# Minibinder mutations against a Rubrobacteraceae alpha/beta fold hydrolase

A proline on a surface loop marked this site on the target, an alpha/beta fold hydrolase from Rubrobacteraceae. The starting design, a 78-residue minibinder, met it with side chains from two helices.

Target sequence: METIWKSERVPGEPGISVNRAGDGPDPVICLHGITAQHRAFTAAARRVGPVRGLAGVDLRGRGDSDKPDSGYGLEAHANDVVRVLDHLGLEQATMAGHSMGAFVAIKTALMFPGRVRALVLLDGGWPRTEVPLQEDMTEEQRREAEAIREGLARAFSRLDMVFETPDDYLNFWFPDQNLTMKDLPPDLADYYRYDLQKVEGGYNPKCSSEAAKQDSPSVTKTSPTIEEMRAVGCPVALVRASEGFFPGSRPLIPDETRDAMAGALDIRAEMVLPGANHYTMMWPPYTRQWDDLLRSDEWYR

Starting design: SNSAKVVRLVKEAREIVNSSPNLSPEEIQEAYDLADFALFILLANGRFGVDFDEADEEFREAVEELKEIVRYLRRISQ

Folding the sequences together gives this model.
Amino acid sequence: METIWKSERVPGEPGISVNRAGDGPDPVICLHGITAQHRAFTAAARRVGPVRGLAGVDLRGRGDSDKPDSGYGLEAHANDVVRVLDHLGLEQATMAGHSMGAFVAIKTALMFPGRVRALVLLDGGWPRTEVPLQEDMTEEQRREAEAIREGLARAFSRLDMVFETPDDYLNFWFPDQNLTMKDLPPDLADYYRYDLQKVEGGYNPKCSSEAAKQDSPSVTKTSPTIEEMRAVGCPVALVRASEGFFPGSRPLIPDETRDAMAGALDIRAEMVLPGANHYTMMWPPYTRQWDDLLRSDEWYR
Amino acid sequence: SNSAKVVRLVKEAREIVNSSPNLSPEEIQEAYDLADFALFILLANGRFGVDFDEADEEFREAVEELKEIVRYLRRISQ
Repeated sequence: METIWKSERVPGEPGISVNRAGDGPDPVICLHGITAQHRAFTAAARRVGPVRGLAGVDLRGRGDSDKPDSGYGLEAHANDVVRVLDHLGLEQATMAGHSMGAFVAIKTALMFPGRVRALVLLDGGWPRTEVPLQEDMTEEQRREAEAIREGLARAFSRLDMVFETPDDYLNFWFPDQNLTMKDLPPDLADYYRYDLQKVEGGYNPKCSSEAAKQDSPSVTKTSPTIEEMRAVGCPVALVRASEGFFPGSRPLIPDETRDAMAGALDIRAEMVLPGANHYTMMWPPYTRQWDDLLRSDEWYR
Repeated sequence: SNSAKVVRLVKEAREIVNSSPNLSPEEIQEAYDLADFALFILLANGRFGVDFDEADEEFREAVEELKEIVRYLRRISQ
């Protein structure tokens, strides 16, 4: 199946891959999560591309973008987003960010307020928080925190691995299921194929392990404070998964965090996706609940 | 449970597949959406060490049927 994405390169150091779905003059800029790439937006792009267009950015260190040894963090990513706008000839754009990409979108709006027309925050972009007191946690809360830590560590561990075949990569994610790329729906198969690059001995993920390591503080230690977020001057849509990193886990943006964000940001549209988790929200059937936010500007006018 | 949710999604996808010898594009997409959701539940659990009940025969059979449904949908959508 032919991909709906057409790649072009923003020259510079680092070179950035920007990927178009549709050819409209006012595409939505889409920013992926910490170890992902632009094809995380493929489901949205199928419905938005024909109407308006999407520009999916492979953030530095990911996808087909250059992978420097240093120079990560939200400021670096925000500067790259503006380089993408300049390359596309856009004075400003609406930006959608998932997970870490939401923090990048907010940072771009803070550093370059005239370049961001509106933000669509997809399960990310919460204000910097203090470290919780562990001695007050219930046993169930402690187990959940440990499961999250272990799952994130496992996901990051793949970045240093070489897989003999693409099917071996699937079986890392779906152990004991004996899946092949032919067993997946086409867009999901395309996502996992694009995640890999050929190396000696097989295939390695396109996300740099060093990039992921250096960007990990971006959602905790170096993210904007609530007071800094008050300087965001554009309309915001907030989309939350009802579950966190795995089925049944606490949402990443619970209601108290949402209330704090609403006190700082001009939230003009919001929703919670029942039954979605942090990852499934980007795919059918959940994308159809929020991708209308990308199809037009009506939600904030 | 997560195993029961996967089993339910696969049964729903099979019901759509069995509804007609000539599925509409909308029916094909609906069946794909159910299969995609089941696969993402498997993916999310694999990422974070939340295991399925490997002794659950109904669950194992559902995973095998999921593969057959996806292969079928791919064939008829070409």

Structures and outcomes alike were computed: a prediction of the interface, not an assay, decided each trial.

The proline was the target's Pro185, contacted by Tyr32, Asp36 and Leu39 from binder helix 2 and by Val70 from helix 3. Helix 2 also lay across a hydrophobic patch of the target that included Trp173, Phe174, Leu188 and Trp283. Each trial was made from the best design so far, called the incumbent, and compared with it.

## Helices 2 and 3 along the target's Phe174 to Pro185 stretch

Trial 1 combined L42M and R71E, and the predicted interface was likely worse than the incumbent's. Binder Leu42 had rested against target Phe174, while Arg71 had formed a salt bridge with target Asp183. The variant could not be placed on the target with confidence, so its contacts were unknown. A glutamate facing Asp183 would turn attraction into repulsion, but its effect could not be separated from that of the more flexible methionine. Neither mutation was kept.

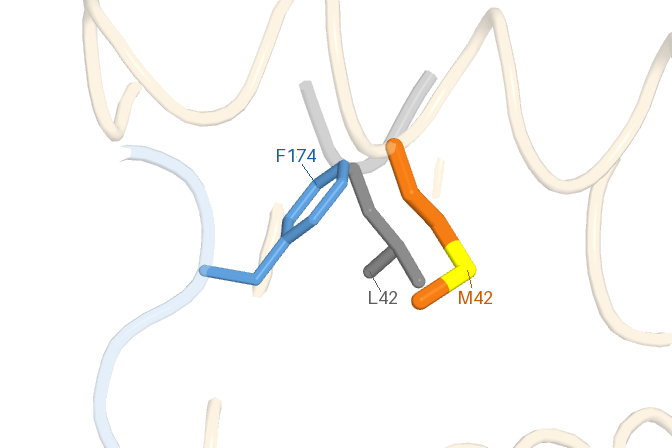
L42M beside target Phe174, with the old side chain in gray, the new one in orange and the target in blue. Here and below, any dashes link polar atoms that lie close in one sampled model; the text counts only contacts that most of the models share.

The predicted outcome of trial 2, D36Y with K67E, was a loss of binding. Binder Asp36 had touched target Pro185. Lys67 had donated hydrogen bonds to the target backbone at Gln177 and Asn178 and lain against Leu179 and Asp183. No reliable complex emerged for the variant. Glutamate cannot donate those bonds and would bring negative charge near Asp183, which could explain the loss, although the pairing left each mutation's share unresolved. The starting design remained the incumbent.

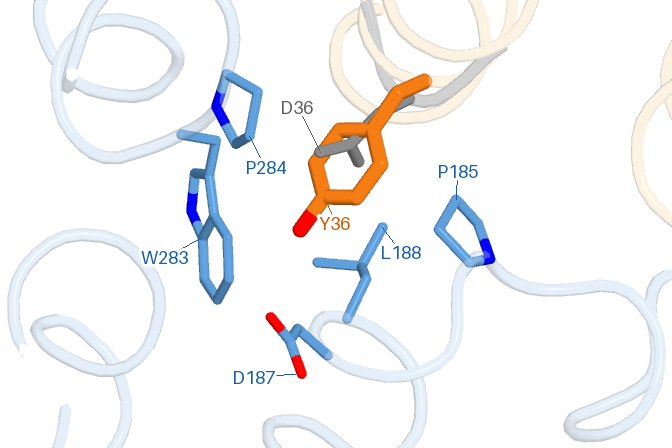
D36Y with target Pro185, Asp187, Leu188, Trp283 and Pro284.

With V70I alone, in trial 3, the binder was predicted to bind less tightly. Val70, on helix 3, had fitted against target Asp183, Leu184 and Pro185, whereas the position of the isoleucine variant was uncertain. Isoleucine keeps valine's branching and adds just one carbon, so the result suggested little spare room against this loop. Valine stayed.

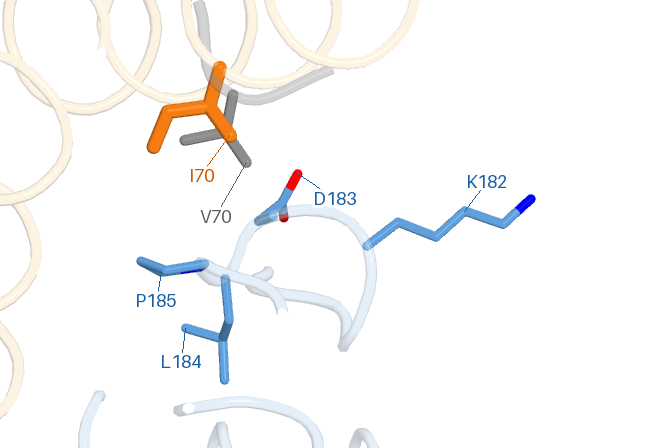
V70I with target Lys182, Asp183, Leu184 and Pro185.

## The rims at target Arg288 and Asp176

Taken together, F37K and E54K in trial 4 appeared to favor modelled binding strongly. On helix 2, Phe37 had leaned on target Tyr286, and Lys37 reached both Tyr286 and Pro285, as a lysine's long hydrocarbon stem can. In the binder's loop, Glu54 had sat near the like charge of target Asp176, while Lys54 made no persistent contact. Relief of that repulsion plausibly helped, though neither mutation was tested alone.

Elsewhere, binder Asp33 gained contact with target Pro285, and Arg74 a hydrogen bond to the backbone of target Met181. Binder Asn2 and Leu43 drew back from target Pro247 and Tyr192, respectively. Both mutations were carried forward.

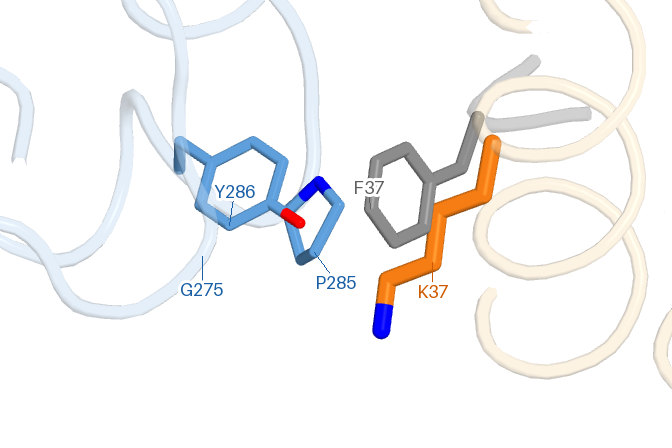
F37K with target Gly275, Pro285 and Tyr286.

Trial 5 introduced Q29E, and predicted binding was probably tighter than the incumbent's. Gln29, on helix 2, had only grazed target Pro284 and Arg288. Glu29 settled against Arg288 and formed a salt bridge with it. Glutamine and glutamate are nearly the same size, so the added charge was the likely source of the gain. Binder Arg47 also picked up contact with target Ala155, and Arg71 with target Lys182. Q29E joined the incumbent.

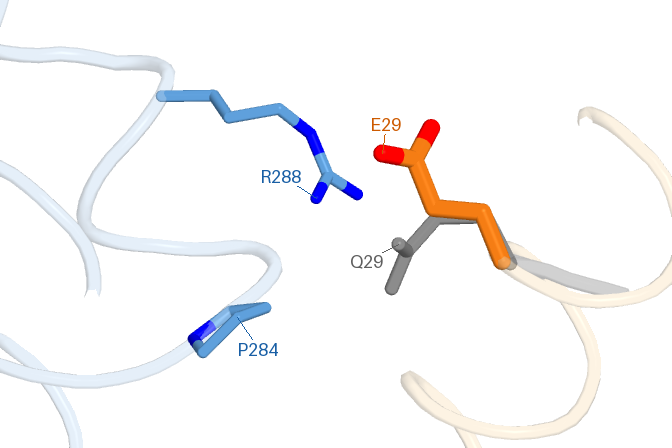
Q29E with target Pro284 and Arg288.

## The binder's loop beside target Phe245

For N2I with F48W, in trial 6, the computed interface was likely far worse than the incumbent's. Asn2, on helix 1, had brushed target Pro247, and Ile2 had no lasting contact. Phe48, in the loop after helix 2, had nestled among target Ile148, Gly151, Phe245, Phe246 and Tyr279. Trp48 kept those partners, added Leu152 and hydrogen-bonded to the backbone of Phe245.

These local contacts did not explain the loss. Binder Arg47 and Arg71 gave up their recent contacts with target Ala155 and Lys182, so the larger ring may have shifted the binder, but N2I could also have contributed. Both mutations were dropped.

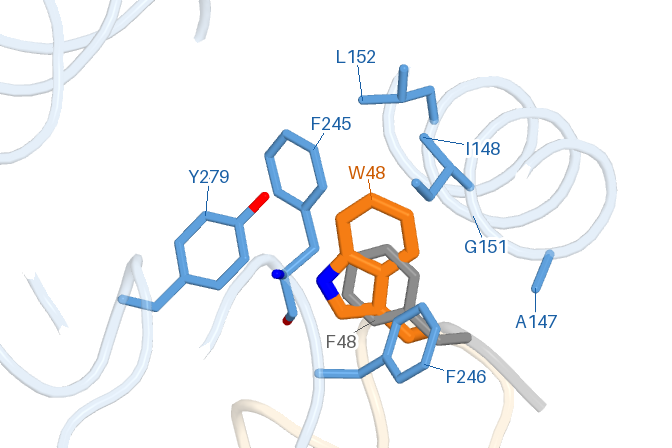
F48W among target Ile148, Gly151, Leu152, Phe245, Phe246 and Tyr279.

## Helix 3 at target Gln177 and Asn178

The outcome of K67T, in trial 7, was a large predicted loss of binding. Lys67 had reached from helix 3 to the target backbone at Gln177 and Asn178, with its stem along Leu179 and Asp183. The threonine variant had no dependable placement. Threonine can donate a hydrogen bond but was probably too short to span that gap. This single mutation showed that the prediction depended on the lysine, which was retained.

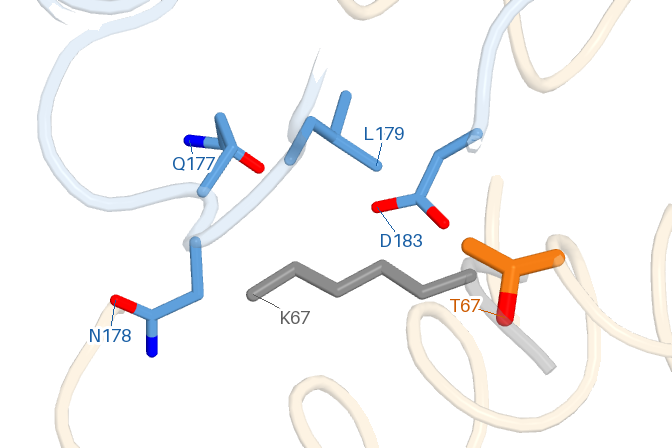
K67T with target Gln177, Asn178, Leu179 and Asp183.

With I41N and K67S, in trial 8, the binder was expected to bind far less tightly. Ile41, on helix 2, had made no consistent contact with the target, and the new complex was too uncertain to interpret. Serine, like threonine, lacks lysine's reach, so the result agreed with the previous trial. A polar asparagine at position 41 might also have disturbed the binder's own packing. The incumbent was unchanged.

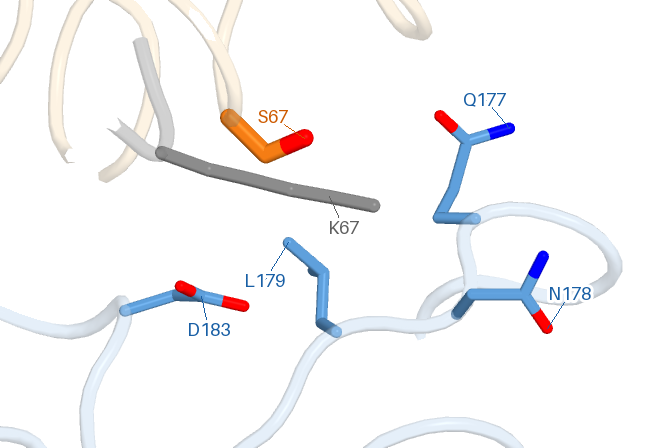
K67S with target Gln177, Asn178, Leu179 and Asp183.

## Helix 2 and its loop across the hydrophobic patch

As a pair, D36N and L39K in trial 9 appeared to disfavor modelled binding sharply. Binder Asp36 had only skimmed target Pro185, Leu188 and Pro284, while Leu39 had been tucked against Phe174, Leu184 and Pro185. The variant gave no trustworthy arrangement. Burying a charge among those nonpolar side chains would be costly, which made Lys39 a reasonable suspect, although it was not isolated from D36N. Neither was adopted.

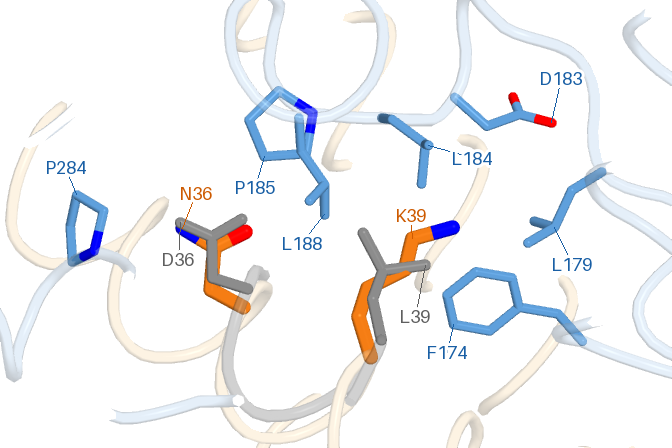
L39K and D36N with target Phe174, Leu184, Pro185, Leu188 and Pro284.

Trial 10 paired D36Y with F48G, and computed binding was probably tighter than the incumbent's. Where Asp36 had made glancing contact, Tyr36 packed against target Pro185, Leu188, Trp283 and Pro284, a nonpolar surface well suited to an aromatic ring. Gly48 gave up the contacts of Phe48. Binder Lys54 now formed a salt bridge with target Asp176, and Asn45 met target Pro175. Binder Lys37, Leu42 and Arg47 lost contact with target Tyr286, Gln177 and Ala155, respectively.

The tyrosine may have filled a gap, the glycine may have let the loop settle differently, or both. The result also pointed to K67E as the likelier cause of the loss in trial 2. D36Y and F48G were both carried forward.

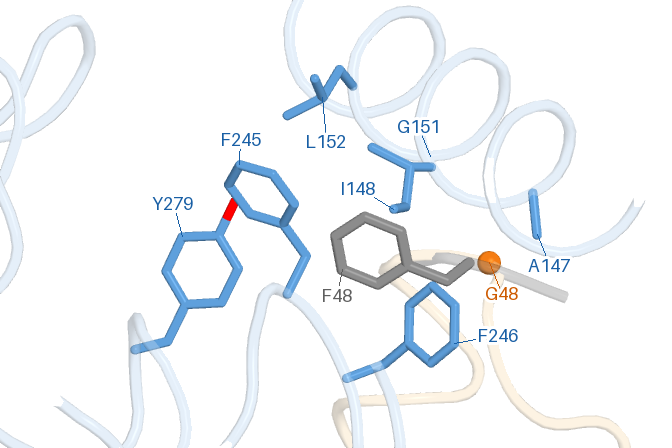
F48G among target Ile148, Gly151, Leu152, Phe245, Phe246 and Tyr279.

For L39F with F40P, in trial 11, the predicted interface was likely poorer than the incumbent's. Phe39 kept target Leu184 and Pro185 but exchanged Phe174 for Leu179. Phe40 had covered target Leu188, Thr280 and Trp283, whereas Pro40 reached only Thr280. Proline also lacks the amide hydrogen that a helix needs and may have distorted helix 2.

Consistent with a shift, binder Gly46 lost its backbone hydrogen bond to target Arg154, and Asn45 left target Pro175. Binder Ala44 traded contact with target Pro247 for a backbone hydrogen bond with Trp173, and Lys37 regained target Tyr286. The two mutations were not separated, and neither was kept.

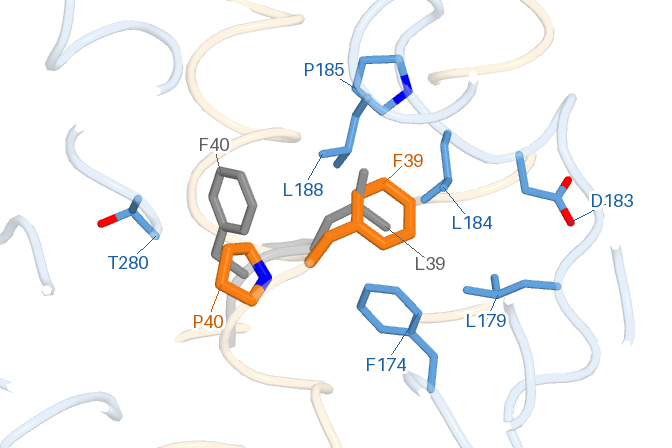
L39F and F40P with target Phe174, Leu179, Leu184, Pro185, Leu188 and Thr280.

The predicted outcome of trial 12, N45S with R47H, was no real change in binding. At the end of helix 2, Ser45 made lighter contact with target Pro175 than Asn45 had. His47 lay against target Trp173 and Tyr279, as Arg47 had, but lacked the hydrogen bond to Tyr279. Packing against those rings may therefore have mattered more than the bond. The incumbent stood.

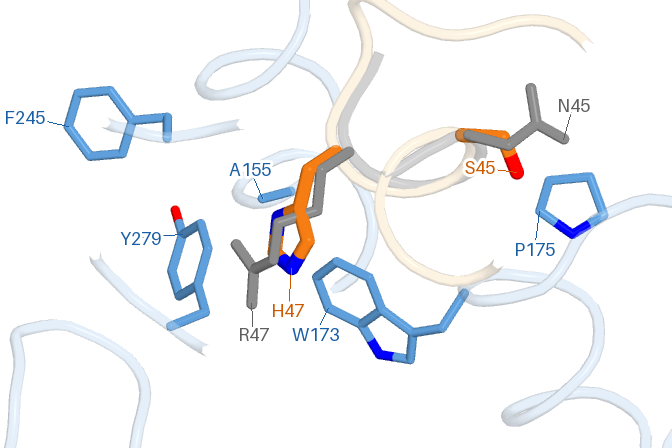
R47H and N45S with target Ala155, Trp173, Pro175, Phe245 and Tyr279.

## Side chains facing target Leu184

With G49A and V70L, in trial 13, the binder was predicted to hold the target less tightly. In the binder's loop, Ala49 firmed up a marginal contact with target Phe246. Leu70 kept target Asp183 and Pro185 but lost Leu184, and binder Asn45 lost target Pro175. Alongside V70I, this suggested that larger side chains fitted poorly at position 70, though replacing a loop glycine could have had its own cost. Both mutations were set aside.

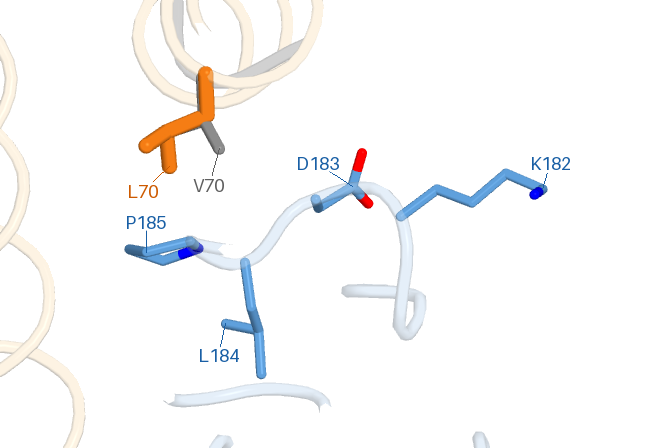
V70L with target Lys182, Asp183, Leu184 and Pro185.

Taken together, L39Y and F59M in trial 14 appeared neutral for predicted binding. Tyr39 preserved leucine's contacts with target Phe174, Leu184 and Pro185, added Leu179 and hydrogen-bonded to the backbone of Asp183. On helix 3, Met59 scarcely reached target Gln177, like Phe59 before it, and binder Asn45 again lost target Pro175. Position 39 seemed able to accommodate a ring, but the extra contacts brought no net benefit in this pair. The incumbent was retained.

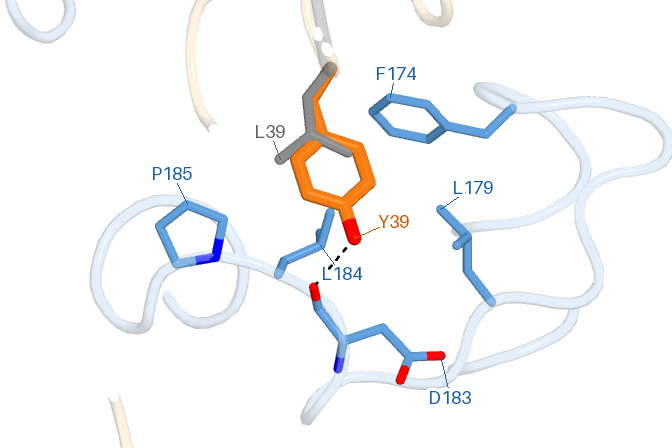
L39Y with target Phe174, Leu179, Asp183, Leu184 and Pro185.

## The whole interface

The best design was the incumbent from trial 10, carrying Q29E, D36Y, F37K, F48G and E54K. It ranked far above the starting design, and its interface was predicted with confidence.

Final design: SNSAKVVRLVKEAREIVNSSPNLSPEEIEEAYDLAYKALFILLANGRGGVDFDKADEEFREAVEELKEIVRYLRRISQ

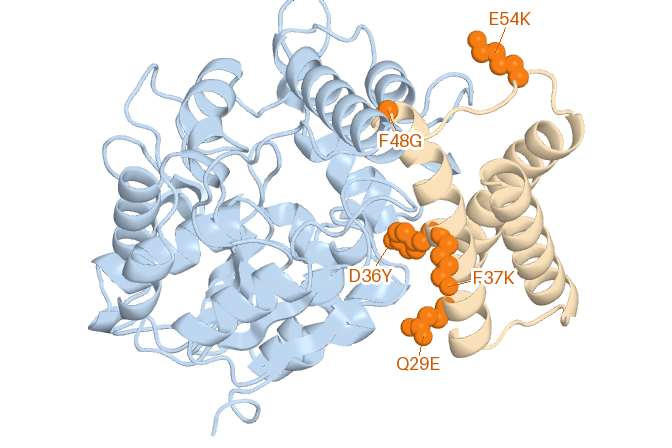
The final complex, with the target in pale blue, the binder in pale orange and the side chains that differ from the start as orange spheres.

The predictions favored a largely nonpolar face on binder helix 2, with Tyr32, Tyr36, Leu39, Phe40, Leu42 and Leu43 covering the target around Pro185, Phe174 and Trp283. Tyrosine also appeared acceptable at position 39. On helix 3, single mutations supported a long hydrogen-bond donor, lysine, at position 67 and a compact valine at position 70.

At the rims, the predictions favored complementary charges: binder Glu29 and Asp33 against target Arg288, Lys54 against target Asp176, and Arg71 against target Asp183. Of these, only Glu29 was tested alone. The best design also had lysine at binder position 37 and needed no side chain at 48.

The clearest things to avoid in the binder were a short side chain at 67 and extra bulk at 70. On the weaker evidence of paired mutations, the predictions also disfavored glutamate at 67 or 71, lysine at 39, proline at 40 and tryptophan at 48.